Point mutations in a minibinder against a TFIIS-type domain-containing protein

The target is a TFIIS-type domain-containing protein from Desulfuromonadia, possibly a single domain of it. Its sequence is: MKVTEKSLKLRCTELNLGVLKDTTFGIRFDRTSKGYMVELQYRDGTPSKVLIQEASASEAAAAVEGAALGAAAVKDAGTGKPEFVTRETFVRQGGERCPKCQSKDINLGHLVTGKGSITQLCSCVRCSLVWNSIFRLDDYDCGAAVQ

The site is a helix of the target and the loop that follows it. The starting design, a helical minibinder of 82 residues, has the sequence: SPYFTQEDFEEFKELLQEGGEPGDQAMMARIVNYVVEELAKSAAARKRYKPMFLEMADFLQKNATLQALLEAAQRLKEVLAQ

In silico complex, binder last:
């Protein structure tokens, strides 16, 4: 993807309307004689914070994307919604669902046997989460034919 | 408008005149979809800004080559008709 002054300007508009809309700041970039400058503009009048200056278009784009990712991460942490189900819920569900989005459409990887446990690398087809399911020795039974 | 300014519209025009790279058009489509969401929330905003956004939707339908952007332009027309 080619990064230009015009595409970067519109990228900032996109972020300010999207992921940054309900945050405390927006992103602005400016062209100066020495290169690009990217800053956070706070909605409450707090003085702007410069993220990068005298930058190339590629460097400015990286700063814009970094700020957007940071804002999204903070928003997710502060939603009051648990990002992941509890251990108890995941175990009760038999490990058959993504612990984040609850999809049953998951990839079951190989098993790794360890001391007293087995782990399985898993991934979610829907949200791309990767996790390890952990299986522990629970009990034994000598009394009945199995399956 | 507080969602999308005339200056932003001029940037759309310039980028499409410069060749309309697929990545740029995808970004434009996302922007238009955000505008549609905001317009859906306010009848007063739809009424006040309808002329500019209809002009933008018409421009995009004539000049866009990415299907996602054409679809976003159509959604913009639909929300403005409410």
């Amino acid at each position: 993807m080619k990064v230009t002054e015009k595409s970067l300007k519109l990228r900032c508009t996109e972020l300010n309307l999207g992921v940054l809309k309900d945050t405390t700041f927006g992103i602005r970039f400016d062209r100066t004689s020495k290169g690009y400058m990217v800053e956070l503009q706070y909605r409450d009048g707090t003085p702007s914070k410069v993220l990068i200056q005298e930058a190339s278009a590629s460097e400015a784009a990286a700063a814009v994307e970094g700020a957007a990712l940071g804002a999204a991460a903070v928003k997710d942490a502060g939603t009051g919604k648990p990002e992941f189900v509890t251990r108890e819920t995941f175990v009760r569900q038999g490990g058959e669902r993504c612990p984040k989005c609850q999809s049953k459409d998951i990839n079951l990887g190989h098993l790794v046997t360890g001391k007293g446990s087995i782990t399985q690398l898993c991934s979610c087809v829907r949200c791309s989460l990767v996790w390890n399911s952990i299986f522990r020795l629970d009990d034994y039974d000598c009394g009945a034919a199995v399956q | 408008s507080p969602y999308f300014t005339q200056e932003d519209f001029e940037e759309f025009k310039e980028l499409l005149q410069e060749g309309g790279e697929p990545g740029d058009q995808a970004m434009m489509a996302r922007i238009v979809n955000y505008v549609v969401e905001e317009l859906a929330k306010s009848a007063a905003a739809r009424k006040r800004y309808k002329p500019m956004f209809l002009e933008m939707a018409d421009f995009l339908q004539k000049n866009a080559t990415l299907q996602a952007l054409l679809e976003a332009a159509q959604r913009l027309k639909e929300v403005l008709a409410q």

The target helix presents Lys6, Ser7, Lys9, Leu10, Arg11, Thr13, Glu14 and Leu17, and the loop adds Gly18 and Lys21. The binder meets this surface with its helices 1 and 2. All structures and binding outcomes described here are computed, and none comes from a measurement.

The first variant carries L15V in binder helix 1, where Leu15 only grazes target Ser7 and Leu10. The mutation is predicted to strengthen binding and is carried forward. Val15 packs against target Lys6 and Leu10. Elsewhere, binder Asp24 and Met28 gain contact with Leu10 and binder Ile31 with target Thr13, while binder Glu11 loses Leu10. The shorter side chain probably lets helix 2 settle closer to the target.

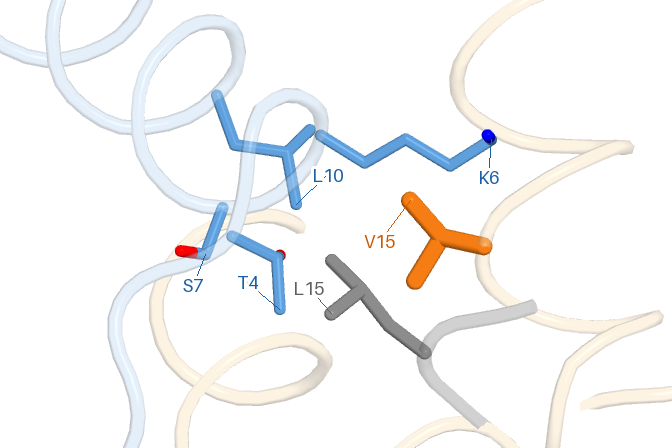
L15V near target Lys6, Ser7 and Leu10, with the old side chain in gray, the new one in orange and target residues in blue. Each close-up shows one of several predicted models, with close polar atoms joined by dashes; some don't hold up in repeat predictions, and the text doesn't count them.

D24P replaces an aspartate in binder helix 2 that now rests against target Leu10. The prediction marks this variant as probably a worse binder, and Asp24 stays. Pro24 contacts target Met1 instead, binder Met27 trades target Ser7 for Met1, and binder Val15 loses target Lys6. Proline restricts the backbone and has no polar side chain, either of which may shift how helix 2 sits.

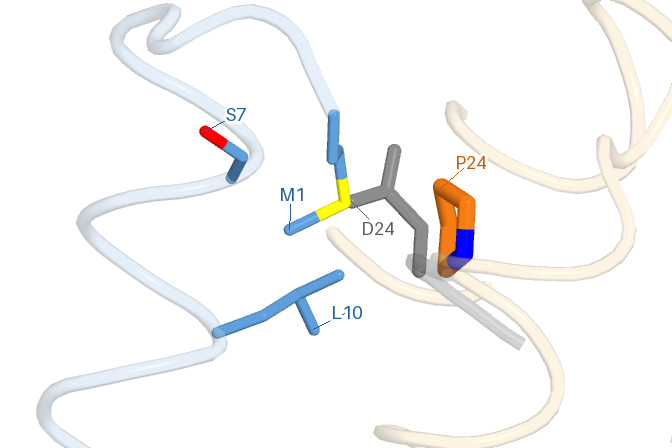
D24P with target Met1, Ser7 and Leu10.

E11Q removes the charge from binder Glu11, which lies along target Lys9. In the model, the binder bearing it performs about like the best design so far, and the mutation is not kept. Gln11 makes the same contact, suggesting that a negative charge adds little here despite the neighboring lysine.

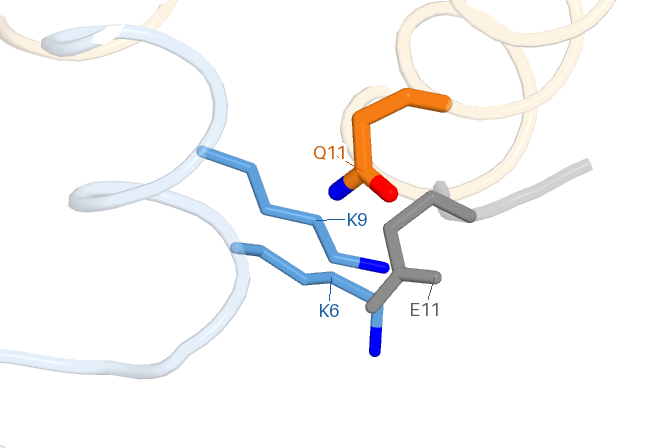
E11Q with target Lys6 and Lys9.

E38D shortens a glutamate in binder helix 2 that packs against target Lys21 and forms a salt bridge with it. The mutation leaves the binder neither clearly stronger nor weaker in predicted binding, and Glu38 remains. Asp38 gives up the packing but holds the salt bridge, so side-chain length appears to matter little.

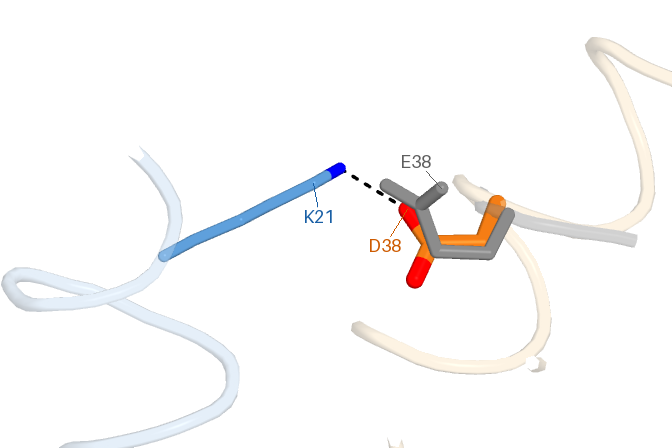
E38D with target Lys21.

G23E adds an acidic side chain in binder helix 2, where Gly23 has no persistent contact with the target. Applied to the best design so far, it is computed to be roughly neutral and is not adopted. Glu23 finds no lasting partner either, which probably accounts for the result.

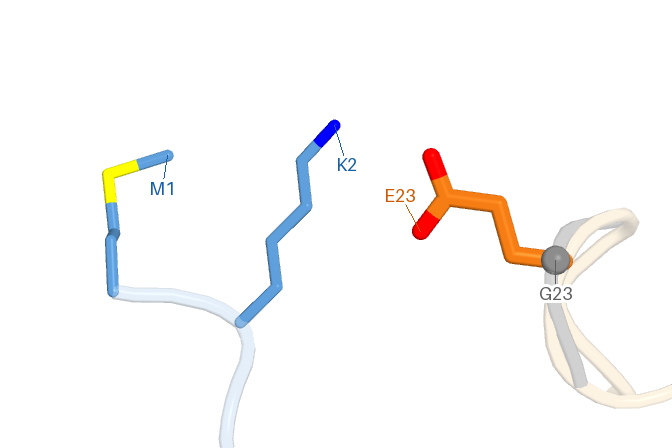
G23E with target Met1 and Lys2.

F12Y adds a hydroxyl to binder Phe12, whose ring sits against target Leu10. The mutation is predicted to weaken binding greatly, and Phe12 is retained. The variant cannot be placed reliably on the target, so its contacts are unknown. One possibility is that the hydroxyl enters a tight, nonpolar space with no hydrogen-bond partner.

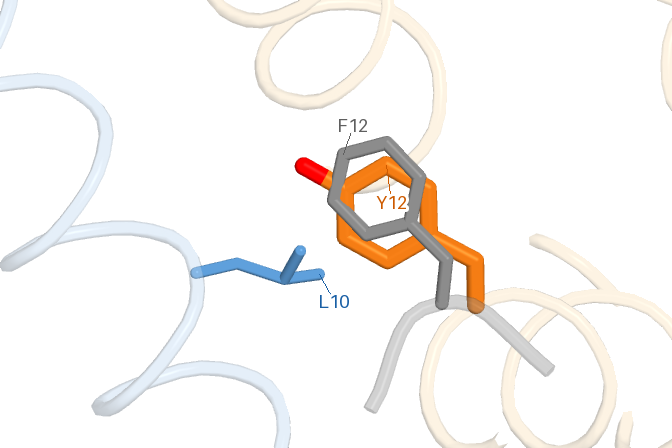
F12Y with target Leu10.

Y34E replaces the tyrosine in binder helix 2 that covers target Leu17 and Gly18. The model rates the variant as probably a worse binder, and it is set aside. Glu34 still touches both residues and adds a salt bridge to target Lys21. An exposed ion pair apparently cannot make up for a broad ring lying over a leucine and the accessible backbone of a glycine.

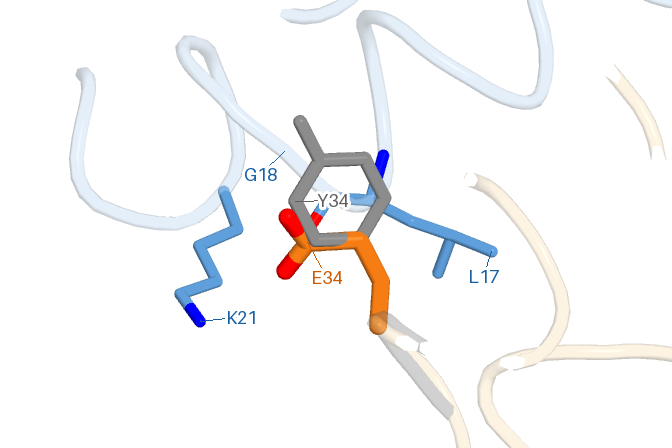
Y34E with target Leu17, Gly18 and Lys21, the old binder laid onto the new pose.

E11L puts a hydrophobic side chain in place of binder Glu11, which contacts only target Lys9. The binder bearing it outperforms the best design so far in predicted binding, and E11L joins L15V. Leu11 packs against target Lys6, Lys9 and Leu10. Binder Asp8 gains a hydrogen bond to target Thr13, while binder Val15 loses Lys6. Lysine has a long hydrocarbon stem beneath its charge, and the two stems probably form a nonpolar patch with Leu10 that suits leucine better than glutamate or glutamine.

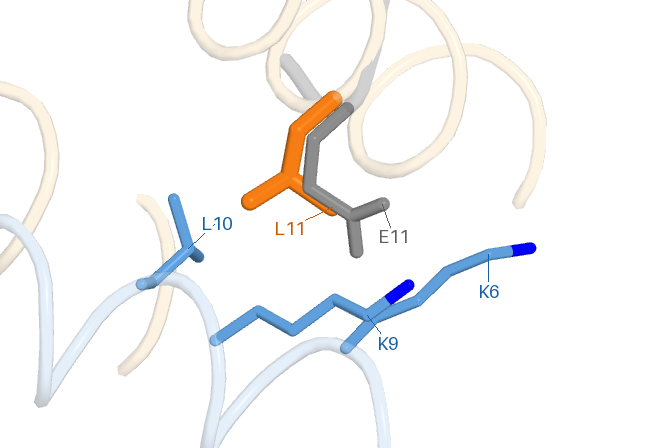
E11L with target Lys6, Lys9 and Leu10.

L11Y exchanges that leucine, lodged among target Lys6, Lys9 and Leu10, for an aromatic residue. It renders the binder far weaker in the prediction, and Leu11 stays. Tyr11 keeps only Lys9, although binder Val15 regains Lys6. The flat, rigid ring seems unable to follow the surface that leucine fits.

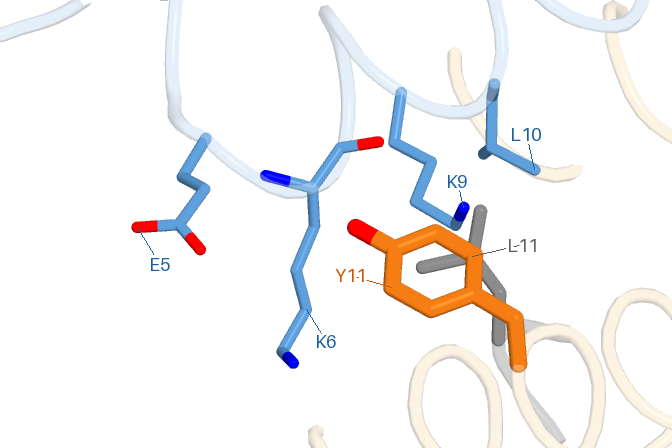
L11Y with target Glu5, Lys6, Lys9 and Leu10.

L70K lies in binder helix 4, where Leu70 is away from the interface. Applied to the best design so far, it has little effect on modelled binding and is not kept. Lys70 also stays clear of the target. Binder Val15 again picks up target Lys6, a contact that seems to come and go without deciding the outcome.

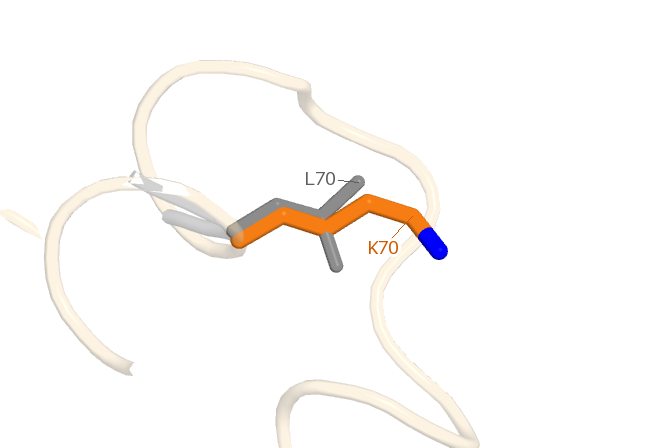
L70K, with no target residue close enough to be drawn.

M27Y replaces a methionine in binder helix 2 that spans target Ser7, Leu10 and Arg11. It is predicted to leave binding about unchanged, and Met27 remains. Tyr27 contacts target Leu10, Arg11 and Glu14. Binder Asp24 gains a hydrogen bond to Ser7 and binder Val15 touches target Lys6, but the bond from binder Asp8 to target Thr13 disappears. These gains and losses may cancel.

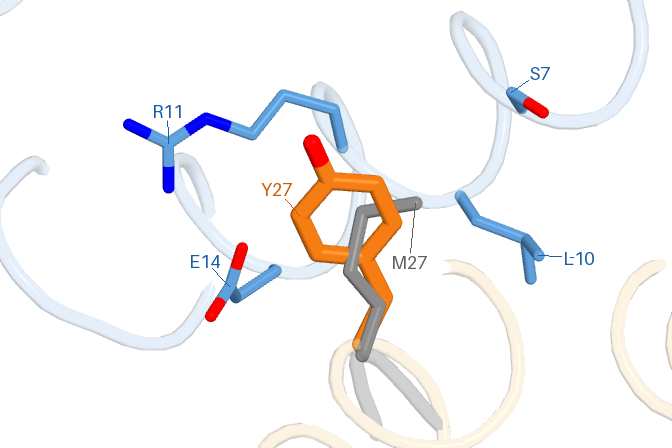
M27Y with target Ser7, Leu10, Arg11 and Glu14.

A44E introduces a charge in binder helix 3, where Ala44 does not engage the target. The prediction classes it as probably a neutral change, and it is not adopted. Glu44 makes no stable target contact and is presumably too distant to matter.

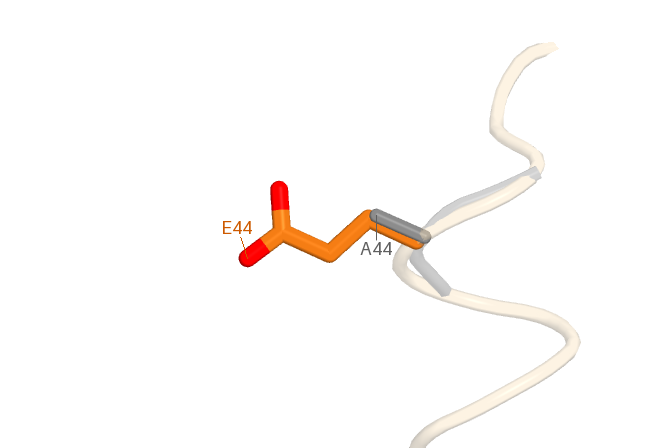
A44E, the old binder laid onto the new pose, with no target residue close enough to be drawn.

F4A removes a ring from the loop near the binder's N terminus, where Phe4 has no consistent target contact. The binder bearing it is predicted to outperform the best design so far, and F4A is carried forward with L15V and E11L. Ala4 only brushes target Leu17, but new packing appears between binder Asp8 and target Thr13, binder Val15 and target Lys6, and binder Met27 and target Glu14. The benefit is probably indirect, with the loss of bulk allowing the helices to seat more closely.

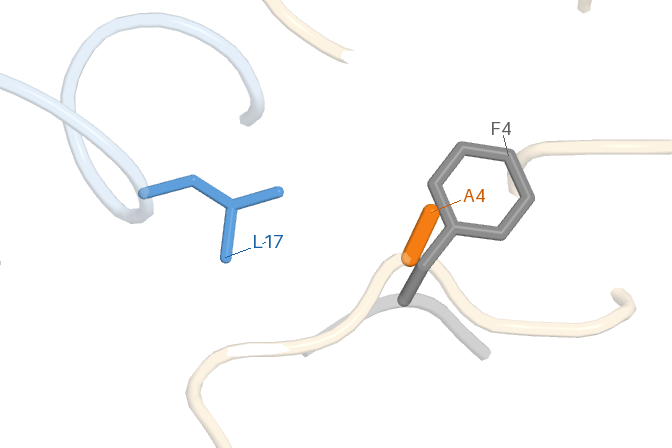
F4A with target Leu17.

F12G strips the side chain from binder Phe12, which still leans on target Leu10. The mutation lowers the binder's predicted affinity and is discarded. Gly12 hardly reaches Leu10, and binder Asp24 and Met28 lose it as well, while binder Arg30 comes close to the likewise positive target Arg11. The ring probably organizes the packing around Leu10, and glycine may also destabilize helix 1.

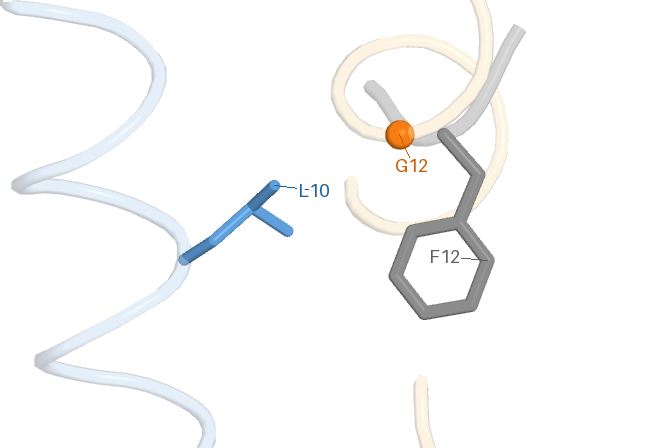
F12G with target Leu10.

L11W places the largest aromatic side chain where binder Leu11 meets target Lys6, Lys9 and Leu10. Applied to the best design so far, it is computed to disfavor binding, and Leu11 is retained. Trp11 contacts target Glu5, Lys6 and Lys9 but misses Leu10, and a salt bridge gained between binder Glu7 and Lys9 does not compensate. Of the residues tried here on the Val15 background, only leucine reaches Leu10, which may explain its advantage.

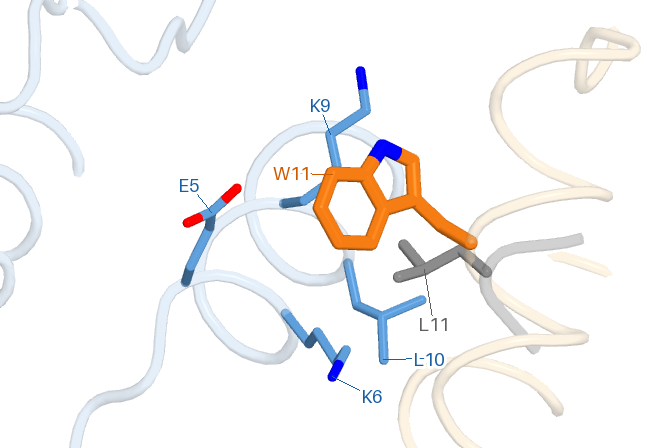
L11W with target Glu5, Lys6, Lys9 and Leu10.

F59W enlarges Phe59, a residue of binder helix 3 that lies outside the interface. It is predicted to leave binding essentially as it is and is not kept. Trp59 does not engage the target either, and the binder appears to accommodate the larger ring.

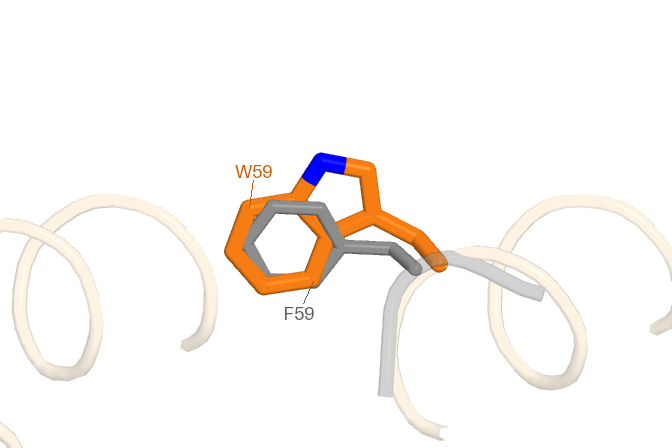
F59W, with no target residue close enough to be drawn.

Y34F removes the hydroxyl from binder Tyr34, which lies over target Leu17 and Gly18. The model marks it as probably a neutral change, and Tyr34 stays. Phe34 keeps both contacts. Together with Y34E, this suggests that the ring is the useful part of the residue and that the hydroxyl is dispensable.

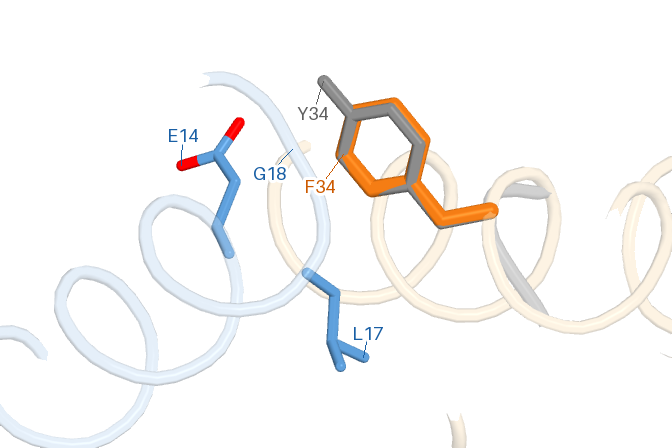
Y34F with target Glu14, Leu17 and Gly18.

The best design overall combines F4A, E11L and L15V. It is predicted to bind far better than the starting design, and its interface is modelled with confidence. Its sequence is: SPYATQEDFELFKEVLQEGGEPGDQAMMARIVNYVVEELAKSAAARKRYKPMFLEMADFLQKNATLQALLEAAQRLKEVLAQ

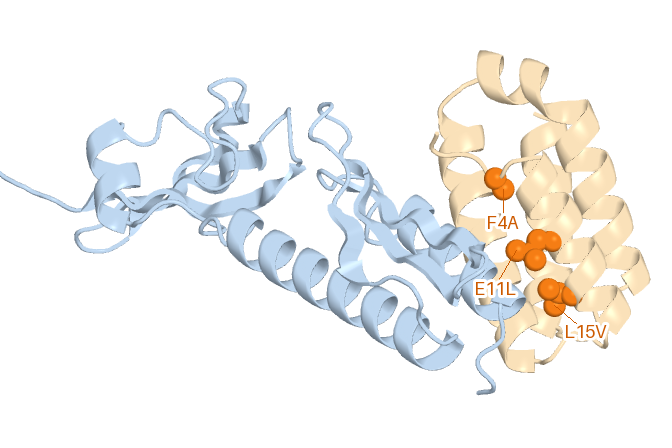
The whole final complex, with the target in pale blue, the binder in pale orange and the side chains that differ from the start as orange spheres.

The predictions favor a binder that closely surrounds target Leu10, here with Leu11, Phe12 and Val15 from helix 1 and Asp24, Met27, Met28 and Ile31 from helix 2. On the binder, they favor a medium aliphatic side chain at position 11, phenylalanine at 12, the compact valine at 15 and a small residue at 4, while position 27 accepts methionine or tyrosine. A second patch, target Leu17 and Gly18, is best covered by an aromatic ring at binder position 34.

Polar contacts line these patches in the model. Binder Glu14 and Glu18 pair with target Lys6, binder Arg30 with target Glu14, and either acidic residue at binder position 38 with target Lys21. Binder Asp8 and Asp24 form hydrogen bonds to target Thr13 and Ser7, respectively, although most of these polar contacts are not tested individually. The mutations at binder positions 23, 44, 59 and 70, outside the interface, offer no predicted gain. The predictions argue against tyrosine or tryptophan at 11, tyrosine or glycine at 12, proline at 24, and trading the ring at 34 for glutamate.